Mutating a minibinder against a bacterial GST N-terminal domain-containing protein

The target is a bacterial GST N-terminal domain-containing protein.

Target sequence: MSLLNNRSSMVLFQNEMGHRSQKIRMVLSEKGIACDFESLDPDSIPSEILEVNPSGNLPLLIDRELSLYHSGLIVEYLDERFPHPPLLPVYPVARAQTRLILHRFESDWCEPMDIIEDLATTKNEKNKSKKIIEKNLANSLSLFNNQNFFRSDDLTVLDTVIMPILFRLPYFGIKIPSSNSAKALNEYIERMRDYKSFSESISESEKELLI

Starting binder, 73 residues: SRERFERMTDSELDNEAQELVLSQWFAEIAMEQVAAAFPGEPGGERVIRHQARIRARAAREFDMVEEILDARS

Predicted structure:
Amino acid sequence: MSLLNNRSSMVLFQNEMGHRSQKIRMVLSEKGIACDFESLDPDSIPSEILEVNPSGNLPLLIDRELSLYHSGLIVEYLDERFPHPPLLPVYPVARAQTRLILHRFESDWCEPMDIIEDLATTKNEKNKSKKIIEKNLANSLSLFNNQNFFRSDDLTVLDTVIMPILFRLPYFGIKIPSSNSAKALNEYIERMRDYKSFSESISESEKELLI
Amino acid sequence: SRERFERMTDSELDNEAQELVLSQWFAEIAMEQVAAAFPGEPGGERVIRHQARIRARAAREFDMVEEILDARS
Repeated sequence: MSLLNNRSSMVLFQNEMGHRSQKIRMVLSEKGIACDFESLDPDSIPSEILEVNPSGNLPLLIDRELSLYHSGLIVEYLDERFPHPPLLPVYPVARAQTRLILHRFESDWCEPMDIIEDLATTKNEKNKSKKIIEKNLANSLSLFNNQNFFRSDDLTVLDTVIMPILFRLPYFGIKIPSSNSAKALNEYIERMRDYKSFSESISESEKELLI
Repeated sequence: SRERFERMTDSELDNEAQELVLSQWFAEIAMEQVAAAFPGEPGGERVIRHQARIRARAAREFDMVEEILDARS
């Protein structure tokens, strides 16, 4: 029998150190979803996993006979299957706007962080991506305000993307602005550190290396 | 215009600044998507010009909001 056998619970195959895997751990914690975690080495993906996900990218969610890769699809699946608390707005215009912001976050934050995290990328490529994130953060200070979460009084999918990224910046030597214009960003980071779903999403490996 | 912003509290202006940055993002994404899907087509160029005007208005309003917040600080 293999990873496709009928399990009584979900399984997340994850990169313990990856920002996209932490995003899914945050969603699972926020929704109180029972899930088994299987940590894999992203440089040594088992052939059984490659049969259902030829890219070998992590995270991979298995829910009975369903296999999902692409962390954004996993979040939407979990939000639809376990609708409370909601992570995406229900109203179509607000939902579309959220997806547009996610699209921008993907190019400005997530993809550069993937490059930084990938052991196979060169130091020059990593440094270029670190400067991209640093520039985008400095240009995004007005996106943060005194609301409890990003654009909302409640945690949303946008926070599940941003918080893992912000968490990693010191480890990778990426400067977080500390000027007066960055006050709202730094207050957001302080609230993030104390939020239960975020703190529960930190893996043992991340606790040892990033904290 | 500026008169509307001057009647807002600092908290309301902070929220407006966030929404004005996001309006610029939505316009930029729309221009990128149209340029990728309809390269060189006149209909696509009209959409790009429309979105550029939306972005430019949001940028001007953002500058006004920031000026008002700076004056109050």

Every structure and outcome described here is computed rather than measured.

What happens when the binder takes D to V at position 14 and F to V at position 26? Both sit in its second helix, where D14 grazes the target's N145 and F26 packs against the target's Q97, L100 and I101. The variant ranks far worse than the starting design, the first baseline, and finds no reliable pose. Valine is probably too short to replace the ring, though either mutation could contribute.

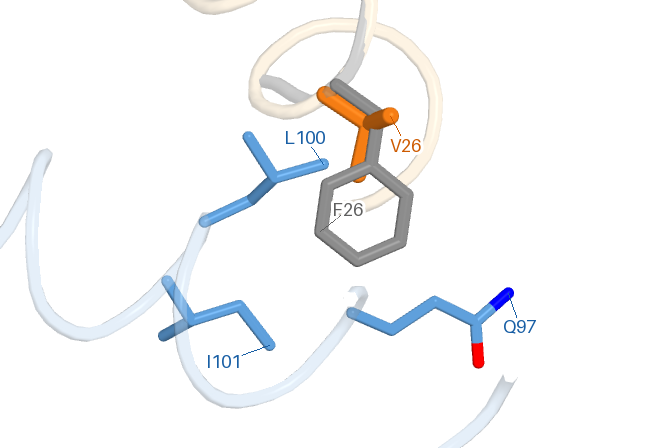
F to V at position 26 near Q97, L100 and I101, with the old side chain gray, the new one orange and target residues blue. Dashes in these pictures mark polar contacts in a single prediction; the text follows the consensus of the predictions, so the two can differ.

How about E to D at position 28 with E to F at position 66? E28 forms a salt bridge with the target's R104, while E66, in the third helix, brushes the target's S142. The calculation disfavors the pair. Neither new residue keeps a steady contact, and aspartate, one carbon shorter than glutamate, may fall short of the arginine.

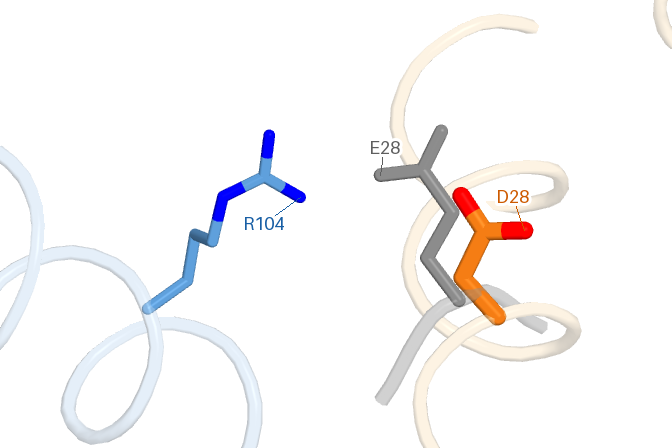
E to D at position 28 near the target's R104.

What comes of L to M at position 22, W to D at position 25 and I to L at position 29? L22 lies against the target's I101, L143 and R151, W25 against its R104, F105 and L143, and I29 against its L100 and H103. This design ranks far below the baseline and cannot be placed confidently. Trading a broad indole for a small charged group is the likeliest cause, although it is not tested alone.

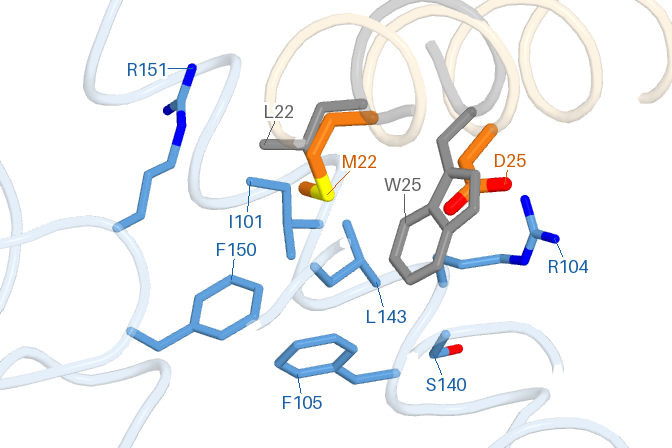
L to M at position 22 and W to D at position 25, overlaid on the earlier pose near target residues including I101, R104, F105 and L143.

Where do Q to L at position 18, L to Q at position 22 and F to H at position 26 lead? Q18 hydrogen-bonds to the backbone of the target's L143 and packs against L143 and R151, while L22 and F26 both reach the target's I101. Predicted binding is much weaker, with no dependable pose. Leucine cannot make that hydrogen bond, and the other mutations bring polar groups to a largely hydrophobic patch, so all three are suspects.

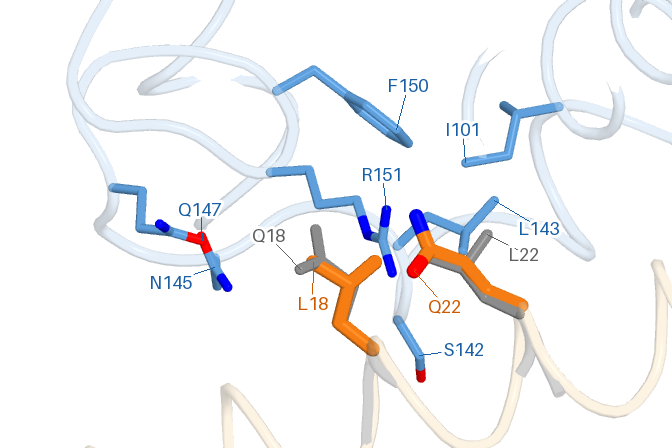
Q to L at position 18 and L to Q at position 22, overlaid on the earlier pose near target residues including I101, L143 and R151.

What is the effect of F to Y at position 26 and E to D at position 66? F26 covers the target's Q97, L100 and I101, and E66 only skims its S142. The calculation strongly disfavors the combination and gives no trustworthy complex. Tyrosine's hydroxyl may lack room or a partner, but the shortened acid could also matter.

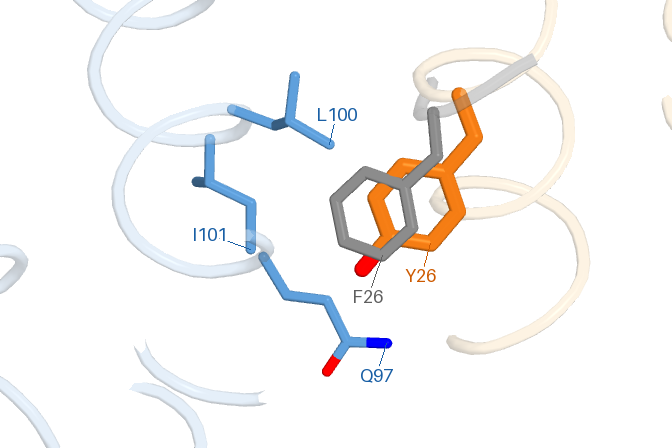
F to Y at position 26 near the target's Q97, L100 and I101.

How does the binder fare with D to E at position 14 and F to H at position 62? D14 is in faint contact with the target's N145, and F62, in the third helix, rests on its S142. The variant ranks better and becomes the baseline. E14 lightly touches the target's S142, N145 and N146, while H62 keeps the packing and adds a hydrogen bond to S142. The binder's E66 also hydrogen-bonds to that serine in this model. A polar ring plausibly suits a hydroxyl, though the two mutations share the credit.

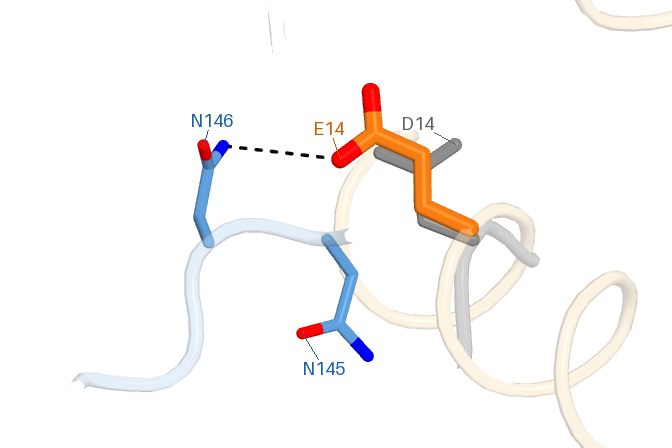
D to E at position 14 near the target's N145 and N146.

What follows from E to A at position 19 and L to A at position 22? E19 makes a salt bridge with the target's R151, and L22 packs against that arginine, I101 and L143. The result ranks far worse, and no convincing pose emerges. Alanine supplies neither the charge nor the bulk, which probably leaves R151 poorly engaged.

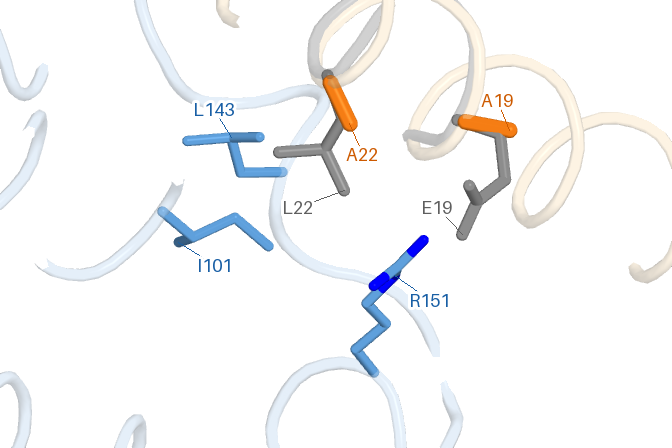
E to A at position 19 and L to A at position 22, overlaid on the earlier pose near the target's I101, L143 and R151.

What about L to Q at position 22 with E to D at position 66? L22 contacts the target's I101, L143 and R151, and E66 now has its hydrogen bond to the target's S142. This design is predicted to bind far more weakly, and its placement is uncertain. An amide is likely a poor match for the aliphatic side chains, and aspartate may not reach the serine.

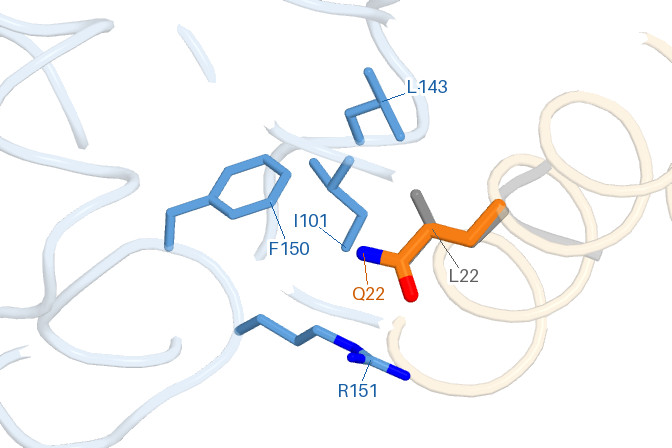
L to Q at position 22, overlaid on the earlier pose near the target's I101, L143, F150 and R151.

How do E to L at position 19 and I to P at position 29 turn out? E19 pairs with the target's R151, and I29 leans on its L100 and H103. They are heavily disfavored by the calculation, which settles on no pose. Leucine cannot form the salt bridge, and proline, lacking a backbone NH, may bend the helix that carries most of the interface.

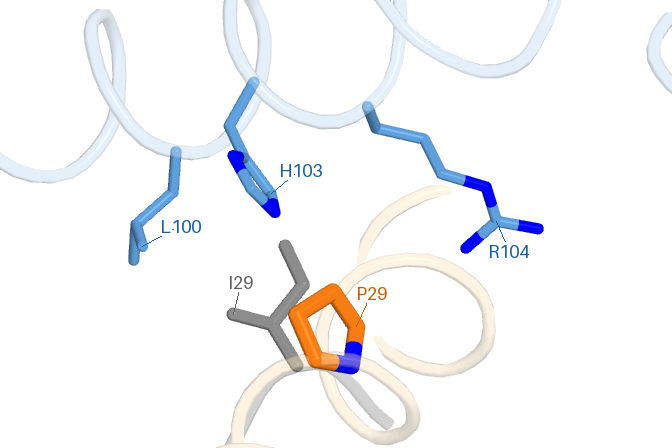
I to P at position 29, overlaid on the earlier pose near the target's L100, H103 and R104.

What do N to A at position 15, E to D at position 28 and H to Y at position 62 do together? N15 hydrogen-bonds to the target's N145, E28 pairs with its R104, and H62 bonds to and packs against its S142. The variant falls far below the baseline, without a credible pose. The shorter acid is again a suspect, and disturbing several polar contacts at once may compound the loss.

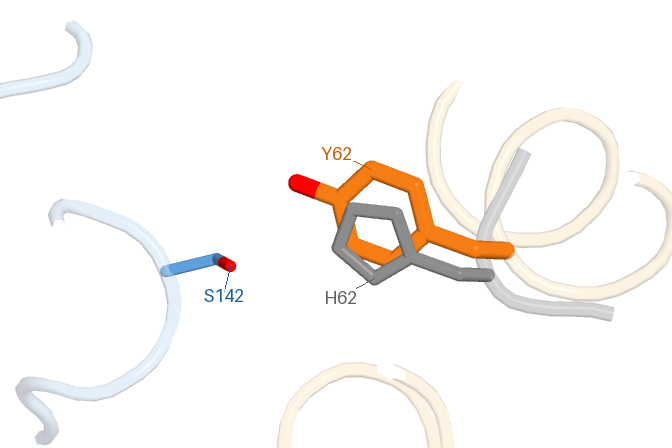
H to Y at position 62 near the target's S142.

What results from E to Y at position 14, L to I at position 22 and E to N at position 28? E14 grazes the target's S142, N145 and N146, L22 sits against its I101, L143 and R151, and E28 pairs with its R104. Binding is predicted to be much weaker, and no reliable complex forms. Asparagine gives up the charge and isoleucine's earlier branch may fit badly, but the effects cannot be separated.

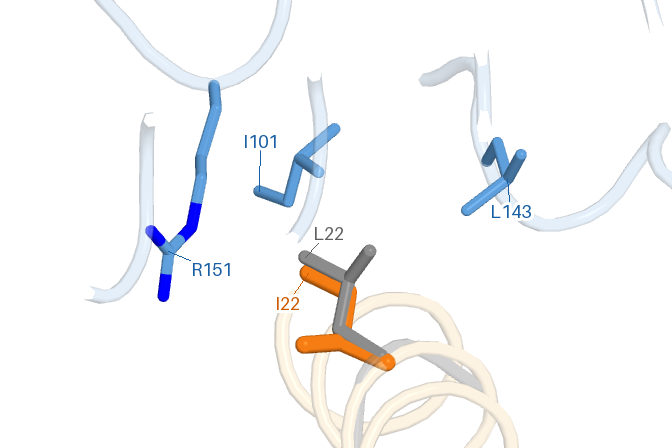
L to I at position 22, overlaid on the earlier pose near the target's I101, L143 and R151.

How does the calculation treat A to T at position 17, L to A at position 22 and E to V at position 66? A17 just reaches the target's S142, E66 hydrogen-bonds to it, and L22 packs on the target's I101, L143 and R151. The design ranks far worse and has no dependable placement. Alanine probably leaves a gap where leucine was, while valine cannot bond to the serine.

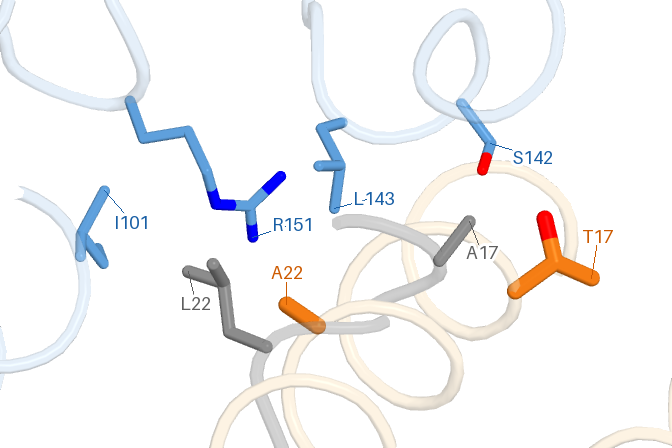
L to A at position 22 and A to T at position 17 near the target's I101, S142, L143 and R151.

What happens with E to H at position 14 and N to S at position 15? E14 skims the target's S142, N145 and N146, and N15 hydrogen-bonds to N145. The ranking is about the same, so the baseline stays. H14 brushes the target's S142 and N145, and S15 keeps only a light touch on N145. The lost hydrogen bond therefore seems dispensable, unless histidine compensates.

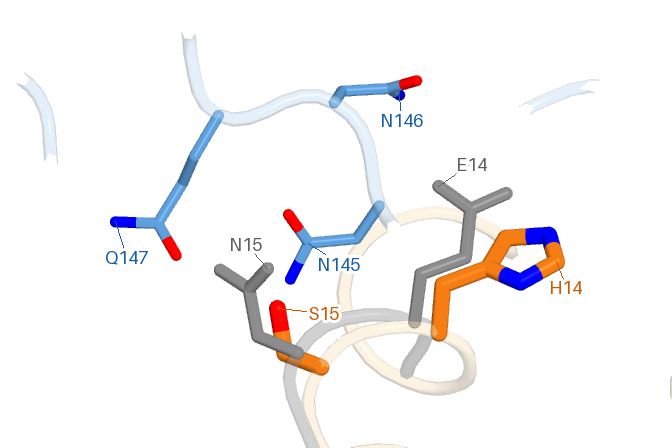
E to H at position 14 and N to S at position 15 near the target's N145, N146 and Q147.

What about Q to I at position 18 and W to Y at position 25? Q18 bonds to the backbone of the target's L143, and W25 spans its R104, F105 and L143. The calculation strongly disfavors this pair and cannot position the binder with confidence. Isoleucine forfeits the hydrogen bond and tyrosine offers a smaller ring, and either could be responsible.

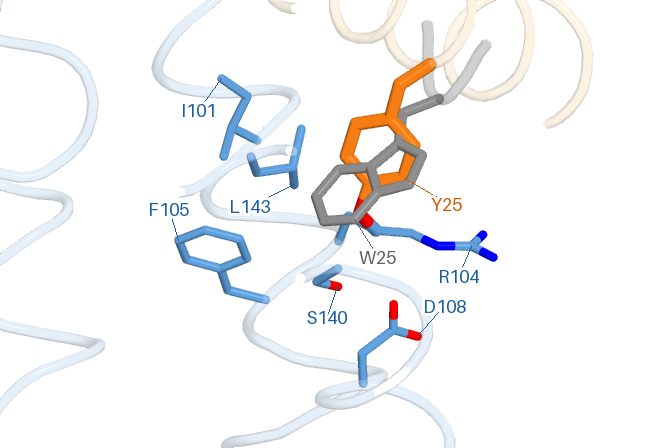
W to Y at position 25 near target residues including R104, F105 and L143.

Where do E to P at position 14 and V to A at position 34 take the design? E14 lightly touches the target's S142, N145 and N146, while V34, further along the second helix, has no steady target contact. The variant is favored by the calculation, and both mutations enter the baseline. P14 grazes the target's S142 and N145, A34 still makes no lasting contact, and the binder's Q18 gains a hydrogen bond to N145. The new side chains' own contacts do not explain the gain, but a small shift in the helix may position Q18 better.

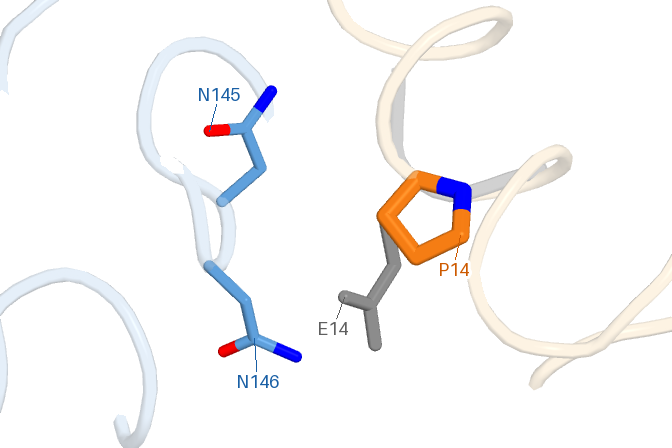
E to P at position 14 near the target's N145 and N146.

What comes of N to Y at position 15, A to L at position 17 and F to Y at position 38? N15 hydrogen-bonds to the target's N145, A17 brushes its S142, and F38, in a binder loop, makes no steady target contact. This design is predicted to bind more tightly, and all three mutations are kept. Y15 packs against the target's N145 and Q147 and hydrogen-bonds to N146. L17 only grazes S142, Y38 has no lasting contact, and the binder's E66 loses its bond to S142. Tyrosine's wider coverage of the target's loop is the likeliest benefit, though no variant isolates it.

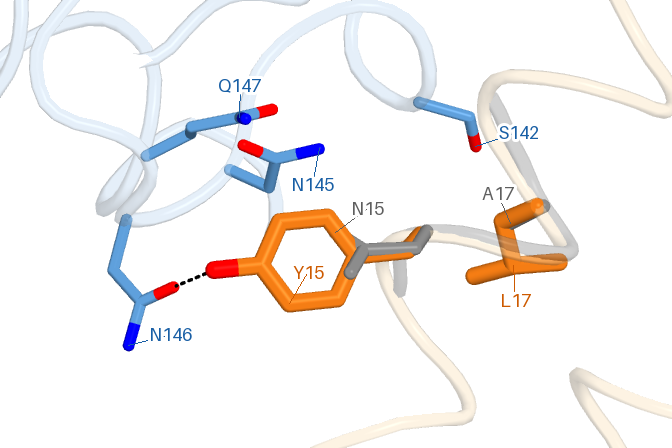
N to Y at position 15 and A to L at position 17 near the target's S142, N145, N146 and Q147.

Which design is best overall? The one from that last round ranks far better than the start and has a confidently predicted interface. It carries P14, Y15, L17, A34, Y38 and H62.

Final binder: SRERFERMTDSELPYELQELVLSQWFAEIAMEQAAAAYPGEPGGERVIRHQARIRARAAREHDMVEEILDARS

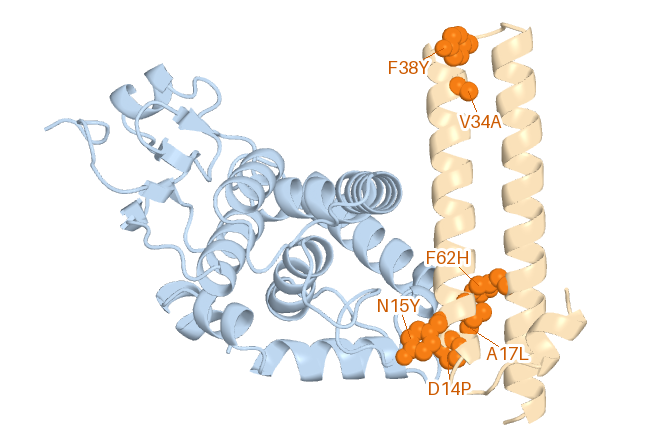
The whole final complex, with the target pale blue, the binder pale orange and side chains that differ from the start as orange spheres.

So what does this target want from a binder? The predictions favor a helix that lays V21, L22, W25, F26 and I29 across the patch including the target's L100, I101, F105 and L143. Around these hydrophobic side chains, they favor glutamates at binder positions 19 and 28 for the target's R151 and R104, and glutamine at 18 for its L143 backbone and N145. At the polar edge, they favor rings that can hydrogen-bond: Y15 for the target's N145 to Q147 loop and H62 for its S142. Binder position 14 accepts varied side chains.

Since mutations always come in groups, the cautions are inferences. The predictions argue against shrinking, reshaping or adding polarity to binder positions 22, 25 and 26, shortening or neutralizing the glutamates at 19 and 28, making 18 hydrophobic, or placing proline at 29.